Researcher: What surface does the binder cover on this target, a nuclear transport factor 2 family protein from Pseudonocardia?

Target: MTMEIQQLMWVIEGLAEDFRTAVYVDRDLDRALALVTEDCEVRHVPAGTGADGRQALAHHLTGEVWPHLPDDLEFRRVTRTSDQRRVVAESAVTFTHDRELPWLLPGIAPTHRRVETTVVSVVTAKHRSRAGRTETWIRSHRSLWDHAGMLAAIGMPPAGIRTTQDLAV

Starting binder: MKKPSPEILAIAEKVAQEGKAEMAAHKEKTGRPMTLLEFYLLLVVLQGQAWDSVLKYDPEVDDDIIYNQFREVEKRLLQ

Here is the predicted structure of the unmutated complex.
């Protein structure tokens, strides 16, 4: 390892924030894709949506996320913690449900209600040392939230909560 | 592609068995399978403990080896 653990923690904290900014603020495809590995995993866990691989991520962002982002979507980071390979970030997320949101609330017509929810992201990094330099990418990004609470906020019953049986093949 | 050492395979097997035990205990207590939220939170804990064990044994291990083992454990738990 060519870096101090503390420096690695700062690198992956910055990487996770850069990814969030590229995706949800700047809508910058080239930057978002440059931050991840070729085999990256992005999951919006309670919704069962996401992408496996950089190409699938590009299609997911351009087709399912960016055309549907609410104009008033905001993030406020509450806290984060990290080690040399992972960062866990807690954010307060707010928006008005004024459009279909395929990655977040799939299949639900706009309710025009205000949503405030806590989202926890778990970002796993890959480090590679080459010629005394450490390069770092996102290998996995998983978003977690209280889906039943989100459904209640928009006036929907807590139906369709996904379980491990929905993933079993 | 580098192979995991026997010690890393043993750590992965222990994680898989601990994960199976936790899922079985949860099902017995609640009468239902884990939600995806519960399952992925379990994975966060298991992976953190496993990383600590691997890095104490082999601090220079290739990240691909560990990540691939964790993905295999995840698949086994969902079967």
């Amino acid at each position: 390892m060519t870096m101090e653990i503390q420096q690695l923690m700062w690198v992956i904290e910055g990487l996770a924030e850069d990814f969030r900014t590229a995706v949800y603020v700047d809508r910058d495809l080239d930057r978002a894709l440059a931050l991840v590995t070729e085999d990256c995993e992005v999951r919006h866990v309670p919704a069962g949506t996401g992408a496996d691989g950089r190409q699938a991520l590009a299609h997911h962002l351009t087709g399912e996320v960016w055309p549907h982002l609410p104009d008033d979507l905001e993030f406020r980071r509450v806290t984060r913690t990290s080690d040399q390979r992972r960062v866990v970030a807690e954010s307060a997320v707010t928006f008005t449900h004024d459009r279909e949101l395929p990655w977040l609330l799939p299949g639900i017509a706009p309710t025009h209600r205000r949503v405030e929810t806590t989202v926890v992201s778990v970002v796993t990094a890959k480090h590679r040392s080459r010629a005394g330099r450490t390069e770092t990418w996102i290998r996995s990004h998983r978003s977690l939230w209280d889906h039943a609470g989100m459904l209640a906020a928009i006036g929907m019953p807590p139906a369709g909560i996904r379980t491990t049986q929905d993933l079993a093949v | 592609m580098k192979k995991p050492s026997p010690e890393i395979l043993a750590i992965a097997e222990k994680v898989a068995q601990e994960g199976k035990a936790e899922m079985a205990a949860h099902k017995e207590k609640t009468g239902r399978p884990m939600t995806l939220l519960e399952f992925y939170l379990l994975l966060v804990v298991l992976q953190g403990q496993a990383w600590d064990s691997v890095l104490k044994y082999d601090p220079e291990v290739d990240d691909d080896i560990i990540y691939n083992q964790f993905r295999e454990v995840e698949k086994r738990l969902l079967q």

Modeller: It covers strands bearing the target's V122 and L144, bordered by R85, R139 and R142, plus the stretch from I161 to L167. Every structure and binding verdict here comes from computation, not experiment. Each design is compared with the template, the best so far.

Researcher: What do the binder mutations L36->F and L41->N do? L36 packs against the target's V45, R162, T163 and L167, with a backbone hydrogen bond to R162, while L41 touches L144.

Modeller: Predicted affinity falls. The binder shifts, F36 meeting V120, L144 and W145, and N41 hydrogen-bonding to T81. The backbone bond to T164 disappears. Perhaps the ring fits poorly in leucine's place, though either mutation could be responsible.

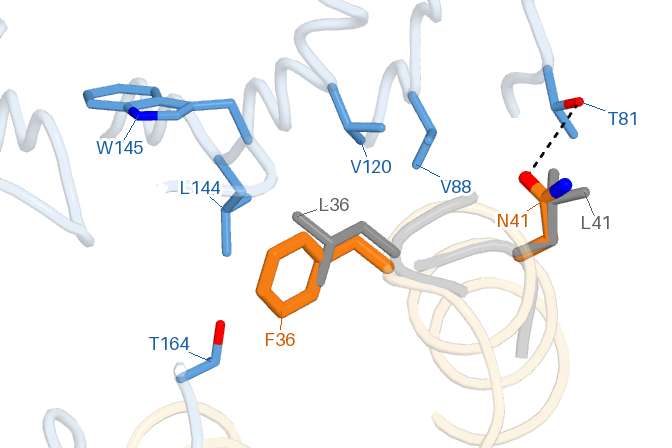
L36->F and L41->N near the target's T81, L144 and W145, with the old binder overlaid on the new pose, old side chains gray, new ones orange and target residues blue. The close-ups each come from a single predicted structure, whose polar contacts are dashed; only those that persist from model to model count as bonds in the text.

Researcher: And M34->R with L78->Q? The binder's M34 bonds backbone to backbone with T164, and L78 touches T164 and L167.

Modeller: This design comes out ahead in the prediction and becomes the template. R34 preserves the bond, and Q78 retains only L167. Elsewhere, the binder's F39 gains L167, while Q47 and W51 reach R86. Those additions may explain the gain.

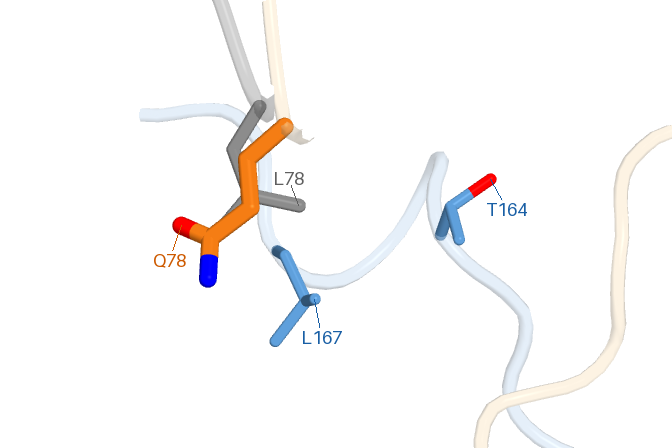
L78->Q beside the target's T164 and L167.

Researcher: What about E18->K, Q47->E, Y67->F and F70->M? Q47 hydrogen-bonds to the target's R86, Y67 touches T124 and R139, and the other two lack steady contacts.

Modeller: The design is more likely to bind, by the model, so all four carry forward. E47 forms a salt bridge with R142, and F67 adds A125 and K126 to its packing. K18 and M70 make no lasting contact. Charge pairing and broader packing plausibly help, but this design cannot separate them.

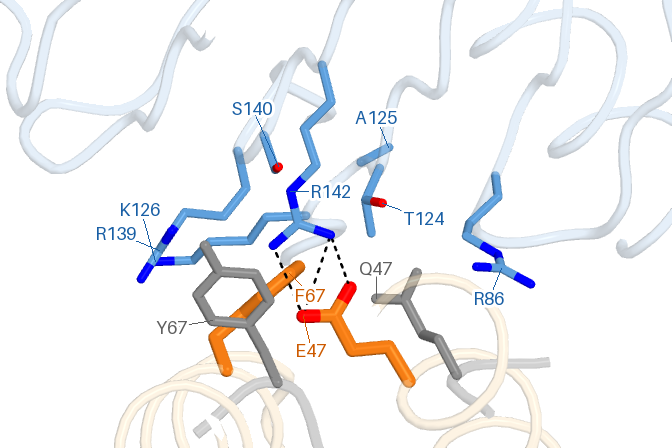
Y67->F and Q47->E with the target's T124, K126, R139 and R142.

Researcher: How about L36->Q and E74->D? L36 sits against the target's V45 and L167, and E74 lies near the like-charged E41.

Modeller: Predicted affinity falls sharply. The pose shifts, with Q36 bonding to the backbone of H147 and A148, and D74 losing contact. The binder's 33–35 loop loses contacts with I161, T163 and T164. A polar amide probably suits leucine's greasy niche poorly.

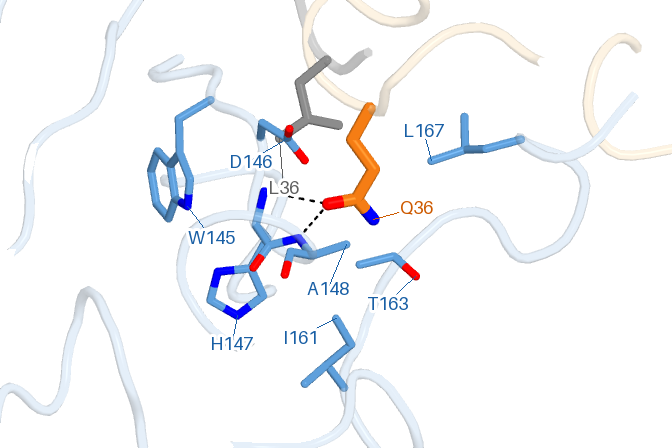
L36->Q near the target's H147, A148 and L167, with the old binder overlaid on the new pose.

Researcher: What of V44->Y alone? V44 touches the target's V122, and its backbone hydrogen-bonds to R86.

Modeller: It is predicted to boost binding and joins the template. Y44 keeps both interactions and adds packing against R86 and V88. The ring likely covers strand surface beyond valine's reach.

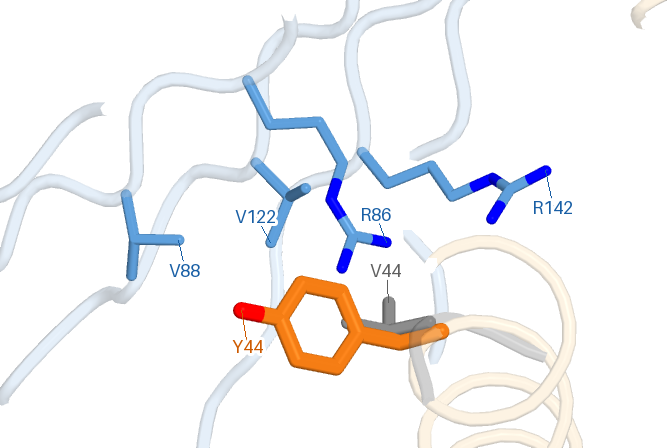
V44->Y with the target's R86, V88 and V122.

Researcher: Suppose we take R34->G and E74->W, changing the residues that bond to the target's T164 and neighbour E41?

Modeller: That design is far less likely to bind, by the model. No reliable pose emerges, so contacts cannot explain it. Glycine might loosen the loop, or tryptophan might crowd the interface.

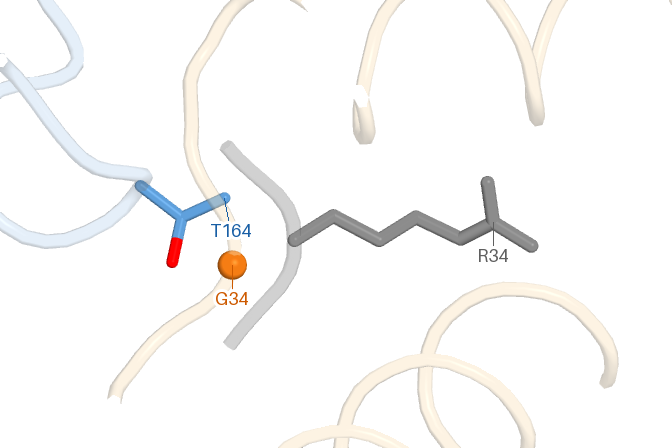
R34->G and the target's T164.

Researcher: And P33->S with Y44->Q? P33 rests on the target's T163 and Q165, and Y44 spans R86, V88 and V122.

Modeller: They come out far behind in the prediction. S33 keeps only Q165, Q44 keeps only V122, and the binder's D63 loses its salt bridge with R85. Removing both rings apparently thins the packing in two places.

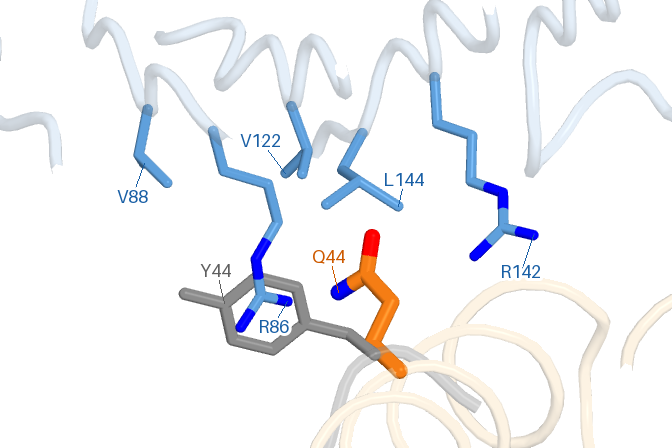
Y44->Q with the target's R86, V88 and V122.

Researcher: What happens with L36->Y and F39->T? Both old residues touch the target's L167, and F39 also meets T164.

Modeller: The pair is predicted to diminish binding. The binder moves, Y36 touches only V45, T39 has no steady partner, and the backbone bond to T164 breaks. Tyrosine may be too bulky here and threonine too small.

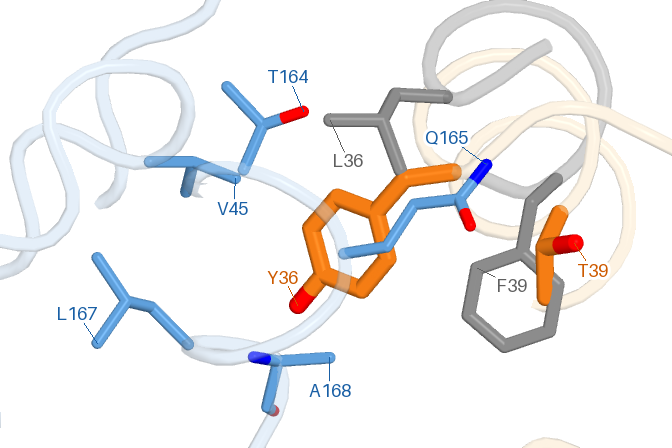
L36->Y and F39->T near the target's V45, T164 and L167, with the old binder overlaid on the new pose.

Researcher: Consider R34->N, Y40->L, W51->D and E74->N. R34 bonds to the target's T164, Y40 touches R43, V45 and R142, W51 rests on R85, and E74 neighbours E41.

Modeller: Predicted affinity falls steeply, and the binder finds no convincing placement. Losing two aromatic contacts could matter, but the cause remains unresolved.

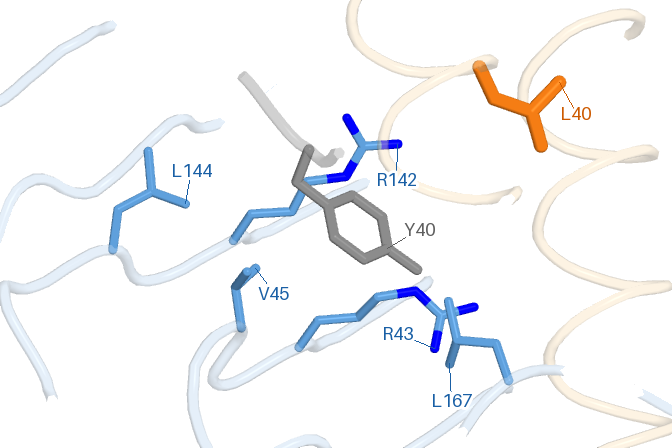
Y40->L near the target's R43, V45 and R142, with the variant overlaid on the earlier pose.

Researcher: What does F67->Y do by itself? F67 lies against the target's T124, K126 and R139.

Modeller: The reversal comes out behind in the prediction. Y67 packs only against R139, although the binder's D64 gains a salt bridge there. The hydroxyl seems to keep the ring from settling against the strand.

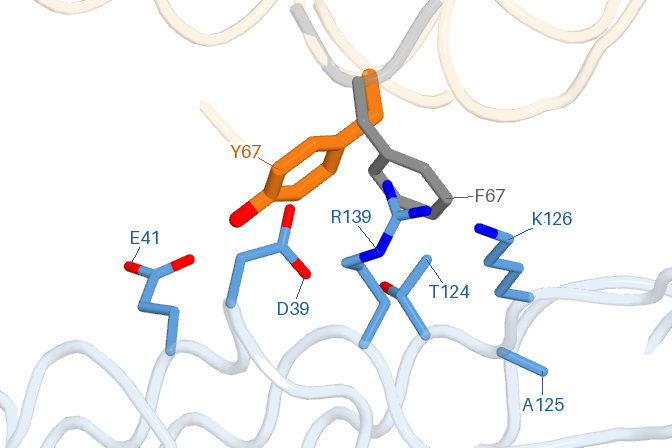
F67->Y with the target's T124, K126 and R139.

Researcher: And Y44->V with E47->Q? Y44 covers the target's R86, V88 and V122, while E47 pairs with R142.

Modeller: This design is much less likely to bind, by the model. V44 only grazes R86, and Q47 hydrogen-bonds to R142 without the charge. The binder's E74 gains a bridge to R142, apparently too little to compensate.

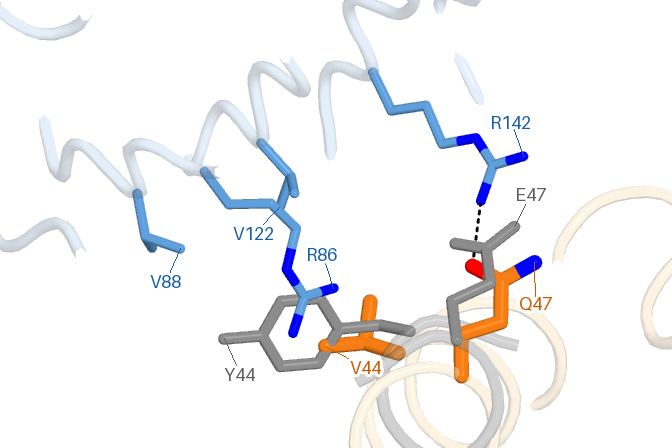
Y44->V and E47->Q with the target's R86, V88, V122 and R142.

Researcher: How do F39->L and Y40->E fare? F39 touches the target's T164 and L167, and Y40 touches R43, V45 and R142.

Modeller: Predicted affinity falls. L39 loses L167, while E40 trades R43 for L144 and forms a salt bridge with R142. The new charge pair probably cannot repay the lost aromatic packing.

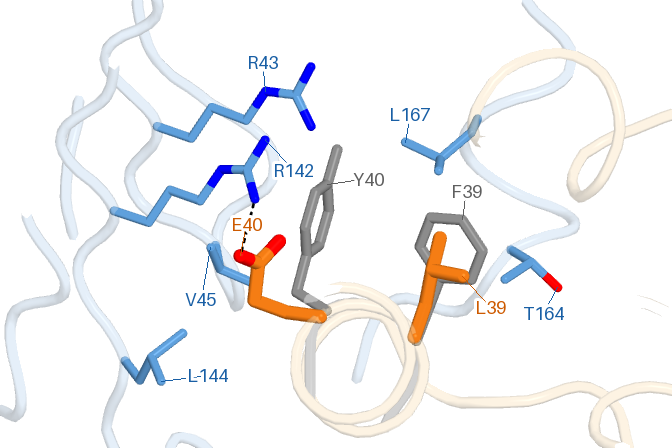
Y40->E and F39->L with the target's R43, R142, T164 and L167.

Researcher: Take R34->Y, L37->Q, D63->E and E74->D. R34 bonds to the target's T164, L37 touches L144, D63 binds R85 and the H127 backbone, and E74 neighbours E41.

Modeller: Together they are predicted to diminish binding greatly. Y34 keeps its bond, Q37 adds one to the W145 backbone, and D74 stays near E41. E63 loses both of aspartate's interactions, suggesting that length matters, though it is only one suspect.

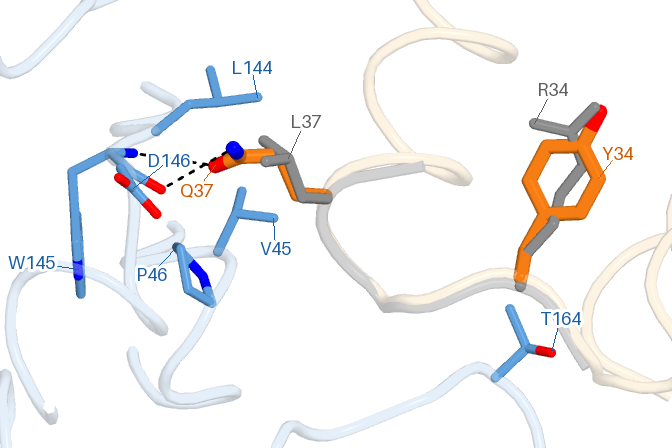
L37->Q and R34->Y with the target's L144, W145 and T164.

Researcher: What about F67->R, replacing the ring against the target's T124, K126 and R139?

Modeller: It is less likely to bind, by the model. R67 forms a salt bridge and hydrogen bond with the target's D39, but leaves T124 and K126 and sits near the positive R139. As with tyrosine, lost strand packing is a likely cost.

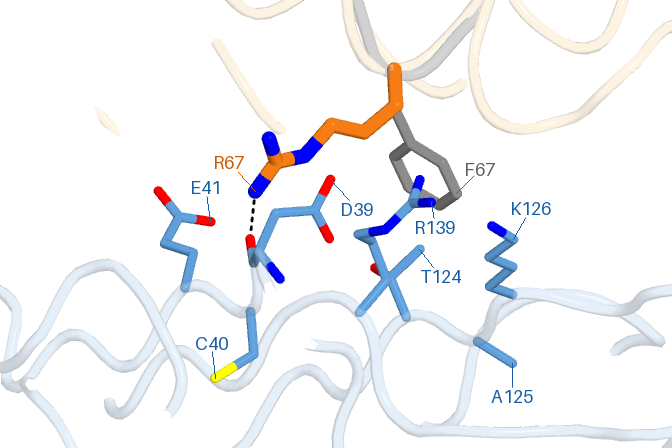
F67->R with the target's D39, T124, K126 and R139.

Researcher: And L41->F, D63->N, F67->L and E74->D? L41 brushes the target's L144, D63 binds R85 and H127, F67 covers T124, K126 and R139, and E74 neighbours E41.

Modeller: The design comes out far behind in the prediction. F41 has no steady contact, neutral N63 loses the salt bridge and hydrogen bond, L67 loses K126, and D74 remains near E41. The binder's Y44 also loses V88 and its R86 bond, so several losses may add up.

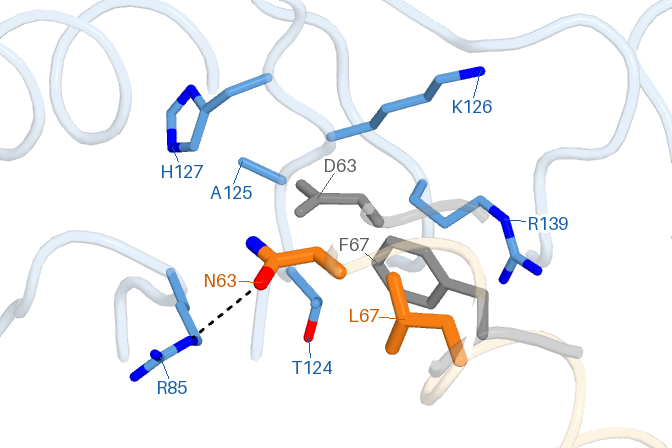
F67->L and D63->N with the target's R85, T124, K126 and H127.

Researcher: Which design is best overall?

Modeller: The template carrying E18->K, M34->R, V44->Y, Q47->E, Y67->F, F70->M and L78->Q. Its modelled interface is confident, and it is predicted to bind far better than the start.

Final binder: MKKPSPEILAIAEKVAQKGKAEMAAHKEKTGRPRTLLEFYLLLYVLEGQAWDSVLKYDPEVDDDIIFNQMREVEKRLQQ

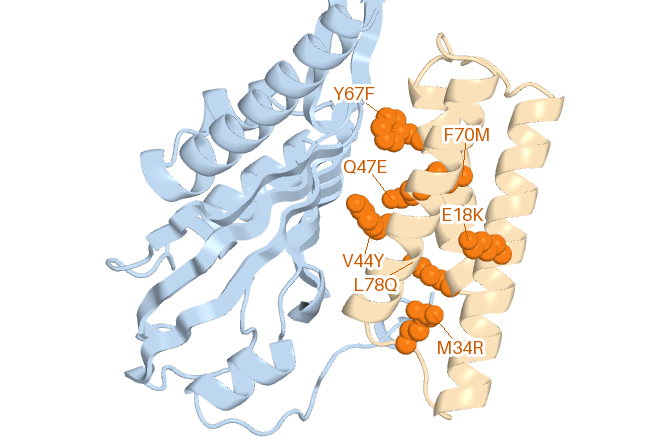
The final complex, with the target pale blue, the binder pale orange and side chains differing from the start as orange spheres.

Researcher: So what does this target want?

Modeller: The predictions most clearly favor tyrosine at binder position 44, over the target's R86, V88 and V122, and phenylalanine at 67, against T124, K126 and R139. Single mutations support both.

Less directly, they favor leucine at 36, aromatics at 39, 40 and 51, and backbone bonds from 34 and 36 to the target's T164 and R162. Acids suit the arginine border, with the binder's E47 facing R142 and D63 facing R85.

They argue against bulky or polar replacements at 36, which accompany every shifted pose, and against trading ring packing for a salt bridge. Changing the binder's E74 also warrants caution: every such design falls far behind in the prediction, although that mutation never appears alone.